Mutating a nanobody against a PIN domain-containing protein

The target was a PIN domain-containing protein from Streptosporangiaceae.

Target sequence: MTLPPLILDTGILTELGRGDLNLMEMIARWDEQGQPMVISAVAIAAASRDYGSKDSADLLLGITTMDQITVAGLREAEHGVVLASALNQTGLDWGDAHVAALADTSVCPILTLDGSQWTQAARAFDEPLHIIEIADPPDH

Starting nanobody, numbered sequentially along the chain: QVQLVESGGGLVQAGGSLRLSCAASGFTSSILMEAWYRQAPGKEREWVAAIAVSDVFRKYADSVKGRFTISRDNAKNTVYLQMNSLKPEDTAVYYCYVLSYGIYWGQGTQVTVSA

Backbone model:
């Protein structure tokens, strides 16, 4: 088994869309070092709606072109059923519900800026979800 | 400079125990997650166990669940892997993994379990 992907939550995507330079640099460094990352297409939609700006959406789309980033969508009917189950179990909004579904099925950690948003939802599954919180980006 | 120093590997009889250590130094950014991986000859590197530093969370691969325990000593910035009830199939080079601003790997420590 190779290095497990990190799944980026909606909050991470929102800050990337705002152009947070420290977070962008960290993601780029992980990409260069070969750390796989997964982004939910539903979470992209949620993050893009929050700003409602073309610049933010363009920035997020640019980030998804990085070599180690895979975008996970709803390609099969079963993906929709799993998302619906995650919505019901967690009570999260659609973006983070899809993040939870991906983490549960892949047994991969979720990266977030605010772990408190995940406290209840992570326990909604038979095995608790892995939550990795970034408290503050490092200074340059 | 960031350094990861692994220790505790060696030869052991099946059913025995070993404790691996990975001492981390030189980090200027917060450590987010630490893990142990292993690689047997002719096989791909596989994840064994992980511990999240910012959350009280430990996770294990199915093949080691109930036999291995990951822990850390925050004062020493050291992660441990307690390996009990060792089997010949646990024979591998064990690697420390640290996720921080960047990704860091230890050089590996050999564990050999004889029948």

All structures, and all gains, losses and ties in binding, were computed rather than measured.

1. The first mutant changed the binder's leucine 32 to phenylalanine in CDR1 and serine 100 to threonine in CDR3. Leu32 had rested against the target's Trp30, Ile132 and Ile134, and Ser100 had made a backbone hydrogen bond to Trp30. Under these substitutions, predicted binding was essentially unaffected, so the starting design stayed. Thr100 kept the bond, Phe32 lost Ile132, and the binder's Tyr101 gained contact with the target's Ile134, Asp136 and Pro137, perhaps an even trade.

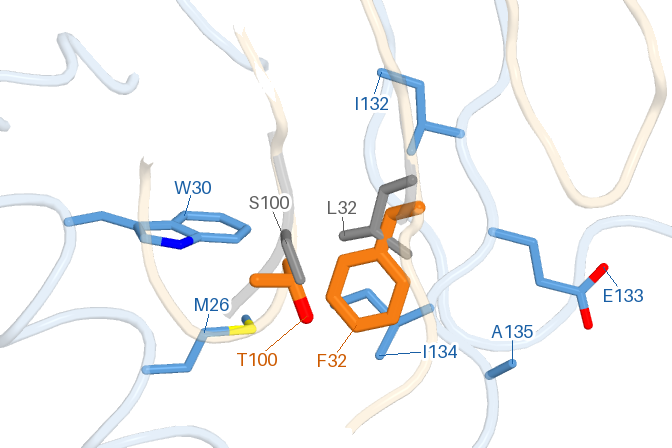
Leucine 32 to phenylalanine and serine 100 to threonine, with old side chains gray, new ones orange, and target residues including Trp30, Ile132 and Ile134 blue. Here and below, any dashes link polar atoms that lie close in one sampled model; the description keeps to bonds found in a majority of the models.

2. Next came tyrosine 97 to leucine and leucine 99 to phenylalanine, both in CDR3. On the target, Tyr97 had touched Leu3 and hydrogen-bonded to Gln35, while Leu99 had met Leu6 and Trp30. Following these substitutions, the complex was predicted to be less stable. No reliable pose emerged, though leucine's side chain cannot hydrogen-bond and phenylalanine may have been too bulky.

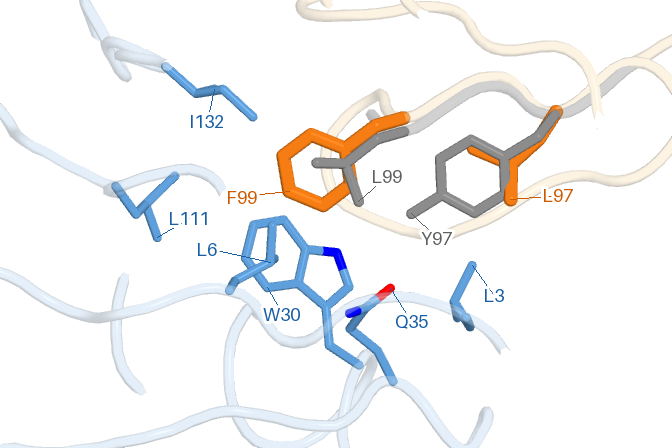
Tyrosine 97 to leucine and leucine 99 to phenylalanine, overlaid on the earlier pose near the target's Leu3, Trp30 and Gln35.

3. This mutant changed serine 100 to aspartate and tyrosine 101 to phenylalanine. Both old residues had backbone hydrogen bonds to the target's Trp30, and Tyr101 also bonded to Glu25 and lay against Met26, Arg29 and Pro138. The computed verdict was detrimental. The binder could not be placed with confidence, leaving the added charge and the missing hydroxyl as possible causes.

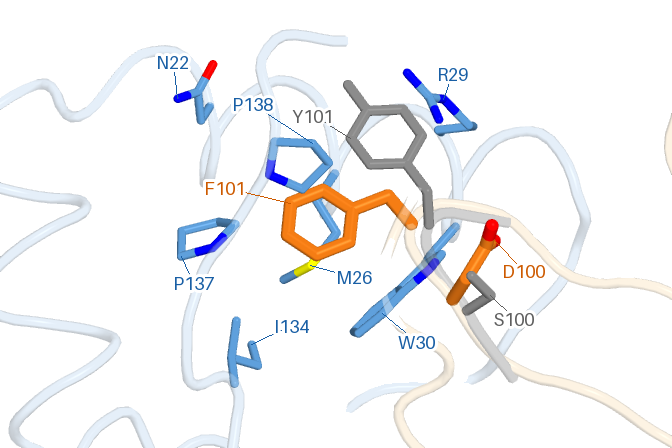
Serine 100 to aspartate and tyrosine 101 to phenylalanine, beside the target's Met26, Arg29 and Trp30.

4. Serine 100 to tyrosine was paired with isoleucine 103 to glutamine, also in CDR3. Ser100 had its backbone bond to the target's Trp30, while Ile103 touched Trp30 and Gln35 and made a backbone hydrogen bond to Gln33. The mutant was modelled as a compromised binder. Its pose was uncertain, but polar glutamine may have been a poor neighbour for the tryptophan ring.

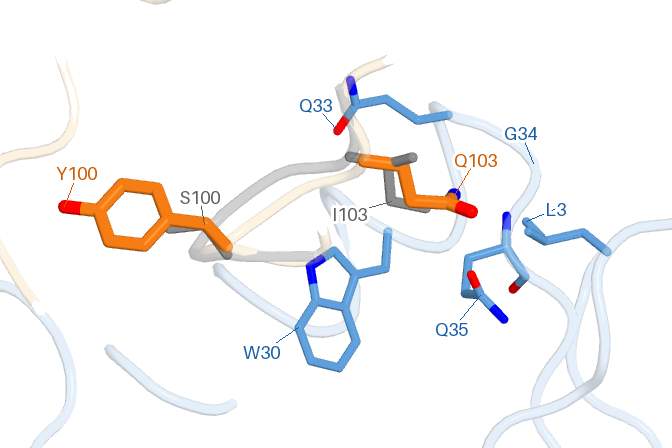
Serine 100 to tyrosine and isoleucine 103 to glutamine, overlaid on the earlier pose near the target's Trp30, Gln33 and Gln35.

5. The next mutant changed tyrosine 97 to arginine and tyrosine 101 to tryptophan. Tyr97 had contacted the target's Leu3 and Gln35, and Tyr101 its Glu25, Met26, Arg29, Trp30 and Pro138. The predicted hold on the target was much tighter, making this the best design so far. Arg97 kept the Gln35 hydrogen bond, and Trp101 spanned the target's helical Asn22, Leu23 and Met26 and its loop residues Ile134, Pro137 and Pro138. The binder's Trp47 and Phe57 also gained contacts near the target's N-terminus, while Tyr37 and Leu99 lost some. The broader ring may have helped, but neither substitution was tested alone.

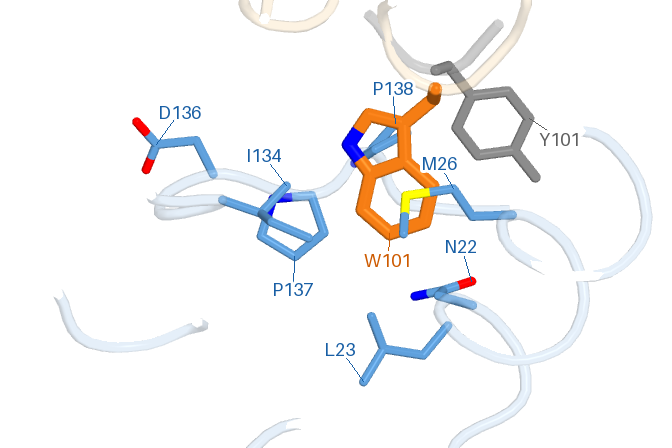
Tyrosine 101 to tryptophan, among the target's Asn22, Leu23, Met26 and Pro137.

6. Valine 56 to asparagine in CDR2 came with leucine 99 to phenylalanine. Val56 had only grazed the target's His130, whereas Leu99 sat against Trp30 and Gln35. Under these substitutions, predicted binding was far worse, with no dependable pose. Phe99 had now appeared in two losing mutants, suggesting limited room there without proving it.

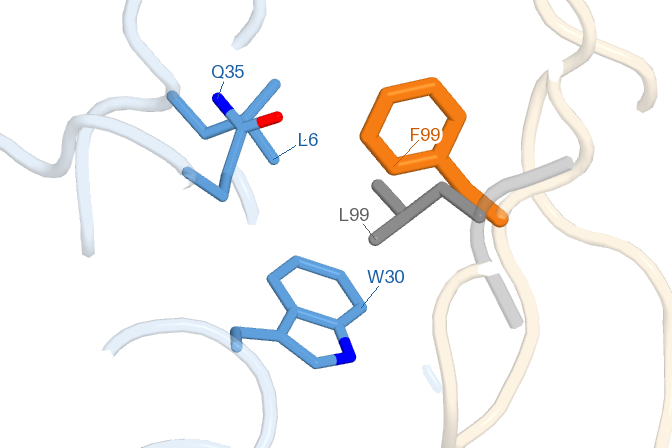
Leucine 99 to phenylalanine, beside the target's Leu6, Trp30 and Gln35.

7. This mutant changed leucine 32 to isoleucine and tryptophan 101 to phenylalanine. Leu32 had touched the target's Trp30 and Ile132, and Trp101 had bridged its helix and C-terminal loop. Following the change, the complex was expected to be much less stable. The new contacts were unclear, but a smaller ring with no hydrogen-bonding group, or isoleucine's different branching, could have been responsible.

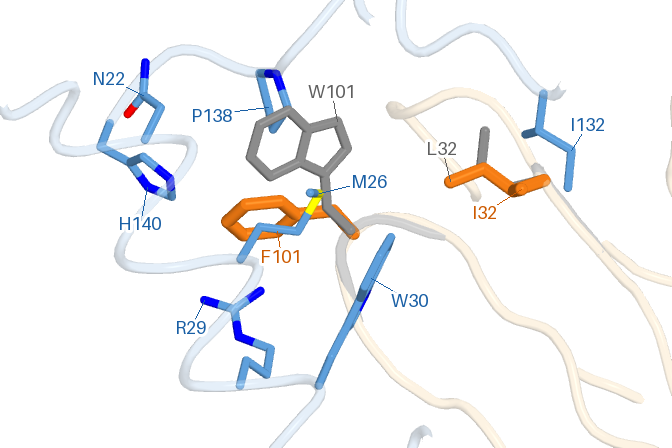
Leucine 32 to isoleucine and tryptophan 101 to phenylalanine, overlaid on the earlier pose near the target's Met26, Trp30 and Ile132.

8. Serine 30 to lysine in CDR1 was combined with glycine 102 to aspartate in CDR3. The binder's Ser30 had no consistent partner, and Gly102 only brushed the target's Arg29, Trp30 and Gln33. The computed verdict was beneficial, and this became the best design so far. Asp102 formed a salt bridge with the target's Arg29, while Lys30 hardly reached Glu133. The new salt bridge plausibly helped outweigh the loss of Ile103's backbone bond to the target's Gln33.

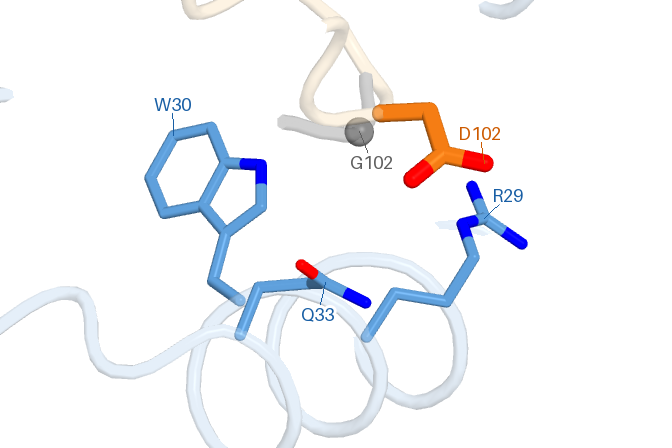
Glycine 102 to aspartate, beside the target's Arg29, Trp30 and Gln33.

9. In CDR2, alanine 52 to leucine came with aspartate 55 to glutamate. Ala52 had lightly touched the target's Ile132, and Asp55 had hydrogen-bonded to His130 and the Ile131 backbone. In the prediction, the mutant behaved as a severely compromised binder. There was no trustworthy pose, but both side chains grew and may have crowded this target strand.

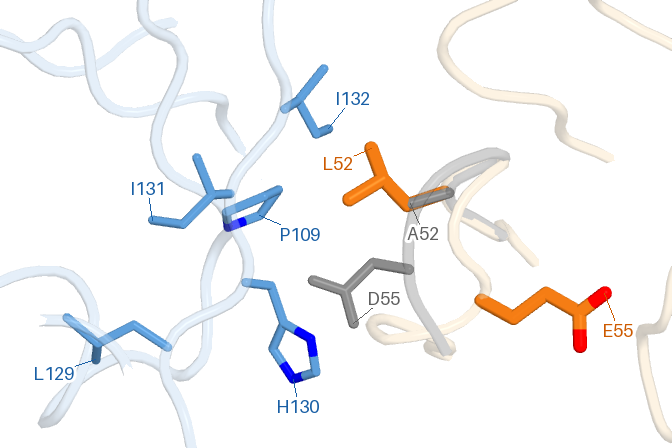
Alanine 52 to leucine and aspartate 55 to glutamate, overlaid on the earlier pose near the target's His130, Ile131 and Ile132.

10. Next were phenylalanine 57 to tyrosine in CDR2 and aspartate 102 to glycine. Phe57 had nestled against the target's Pro4, Pro109 and His130, and Asp102 had paired with Arg29. The predicted hold was far looser, and the pose unresolved. Glycine cannot form the salt bridge, which probably mattered, though the added hydroxyl may also have contributed.

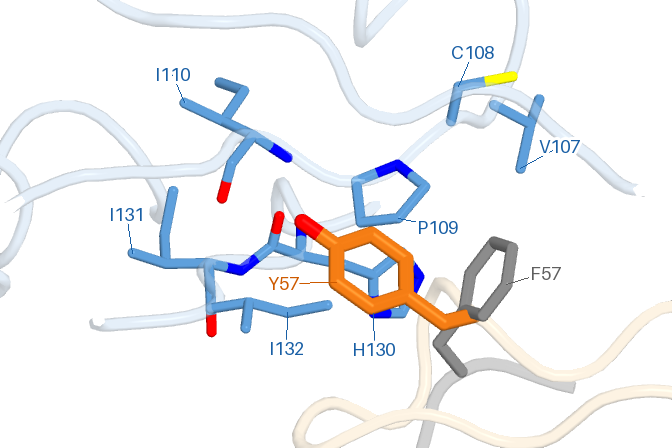
Phenylalanine 57 to tyrosine, overlaid on the earlier pose near the target's Val107, Pro109 and His130.

11. This mutant changed valine 56 to glycine and phenylalanine 57 to tryptophan. Val56 had skimmed the target's His130, and Phe57 had met Pro4, Pro109 and His130. Under these substitutions, predicted binding was better, giving a new best design so far. Trp57 kept those partners and added a hydrogen bond to the target's Val107 backbone. The binder's Ser54 and Trp101 gained bonds to the target's backbone at Ile131 and Ala135, respectively. Tryptophan's ring NH offers a donor that phenylalanine lacks, and glycine may have let the loop settle.

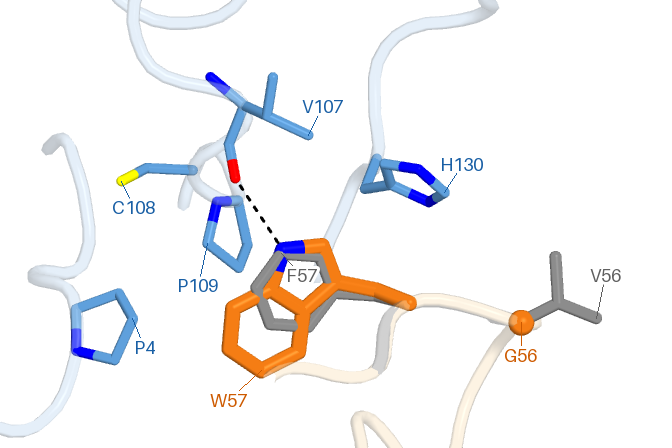
Valine 56 to glycine and phenylalanine 57 to tryptophan, beside the target's Pro4, Val107, Pro109 and His130.

12. Arginine 97 to methionine was paired with tryptophan 101 to phenylalanine. Arg97 had hydrogen-bonded to the target's Gln35, while Trp101 had lain between helix and loop, bonding to the Ala135 and Asp136 backbone. Following these substitutions, the modelled complex was less stable. Met97 only grazed the target's Leu3 and Gln35, and Phe101 touched Glu25, Met26, Arg29 and Pro137. Losing the bonds to both Gln35 and the loop may explain the decline.

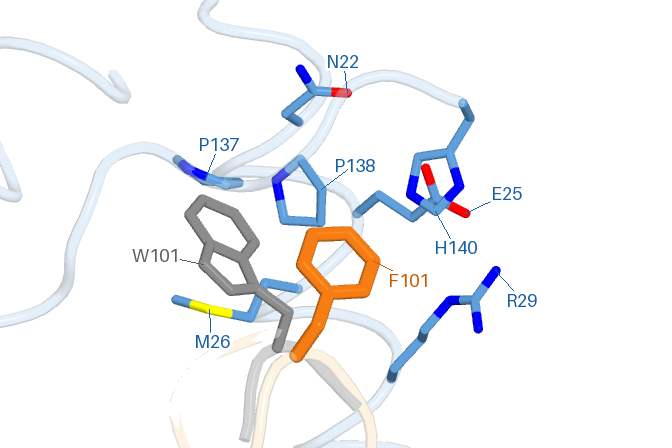
Tryptophan 101 to phenylalanine, among the target's Glu25, Met26, Arg29 and Pro137.

13. Alanine 52 to phenylalanine came with aspartate 102 to glutamate. Ala52 had rested on the target's Ile132, and Asp102 had paired with Arg29. The computed verdict was strongly detrimental. Glu102 kept the salt bridge and Phe52 touched the target's Pro109 and Ile132, but the binder's Trp57 lost its Pro4 contact and Val107 hydrogen bond. The large ring at 52 may have displaced it.

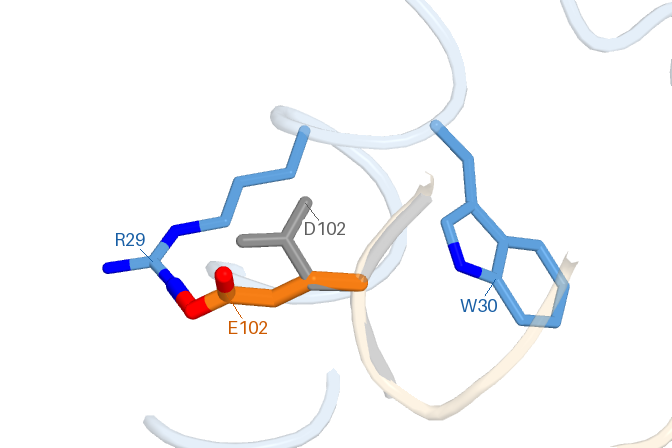
Aspartate 102 to glutamate, beside the target's Arg29 and Trp30.

14. This mutant changed arginine 97 to tyrosine and tryptophan 101 to tyrosine, restoring the starting residues. Arg97 had bonded to the target's Gln35, and Trp101 had linked its helix and loop. The mutant was predicted to behave about like the best design so far, which was retained. Tyr97 bonded to the target's Gln35 and touched Leu3, while Tyr101 touched Pro137 and made a backbone bond to Trp30. The contacts do not explain why undoing a large gain cost so little, though the substitutions adopted since may have compensated.

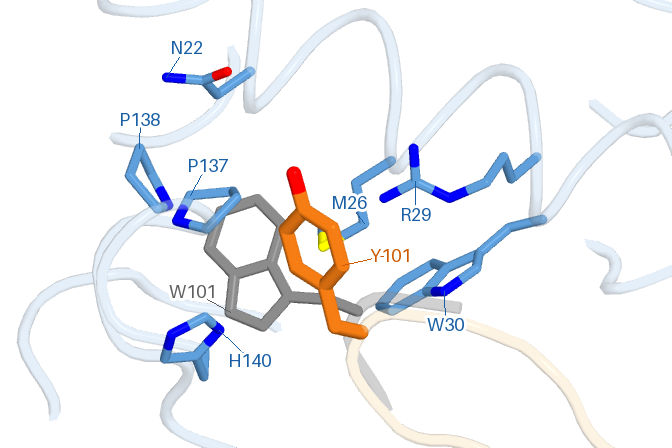
Tryptophan 101 to tyrosine, near the target's Met26, Trp30 and Pro137.

15. Tryptophan 57 to valine was combined with tryptophan 101 to valine. Trp57 had engaged the target's Pro4, Val107, Pro109 and His130, and Trp101 its helix and C-terminal loop. The predicted hold was far looser. The pose shifted, leaving Val57 with only the target's His130 and Val101 with a backbone bond to Trp30. Valine was probably too small to replace a ring at one or both sites.

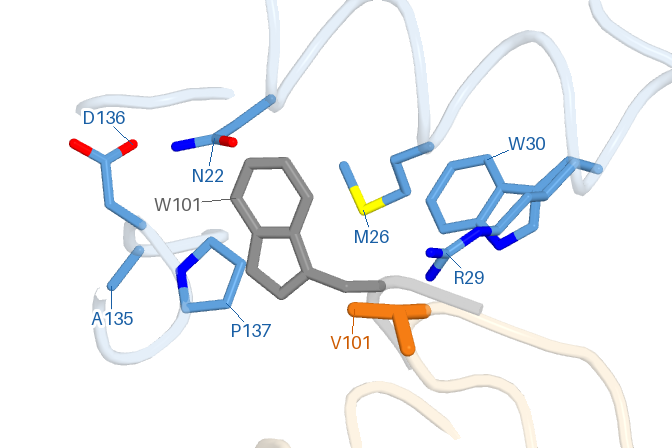
Tryptophan 101 to valine, near the target's Met26, Trp30 and Pro137.

The best design overall was mutant 11, predicted to bind far better than the start. It carried serine 30 to lysine, valine 56 to glycine, phenylalanine 57 to tryptophan, tyrosine 97 to arginine, tyrosine 101 to tryptophan and glycine 102 to aspartate.

Final sequence: QVQLVESGGGLVQAGGSLRLSCAASGFTSKILMEAWYRQAPGKEREWVAAIAVSDGWRKYADSVKGRFTISRDNAKNTVYLQMNSLKPEDTAVYYCRVLSWDIYWGQGTQVTVSA

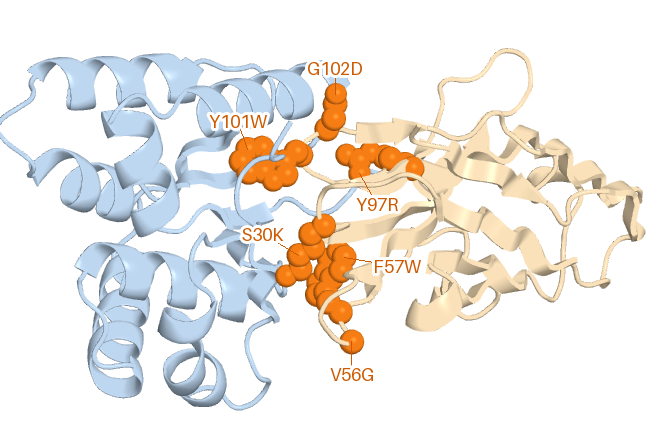
The final complex, with the target pale blue, the binder pale orange and side chains that differ from the start as orange spheres.

For this target, the predictions favored aromatic side chains in both CDR2 and CDR3: tryptophan at binder position 57, against the target's Pro4, Pro109 and His130, and tryptophan at 101, between its helix and C-terminal loop. In the final background, tyrosines at 97 and 101 together served about as well. They also favored a hydrogen-bonding side chain at 97 for the target's Gln35, and aspartate at 102 opposite its Arg29. The binder's hydrophobic Leu32, Leu99 and Ile103 surrounded the target's Trp30, while its short Ala52, Ser54 and Asp55 lined the target strand from His130 to Ile132.

The predictions disfavored mutants with bulk at 52, phenylalanine at 99 or 101, leucine or methionine at 97, or valines at 57 and 101. Every mutant carried two substitutions, so each preference at a single position remains an inference.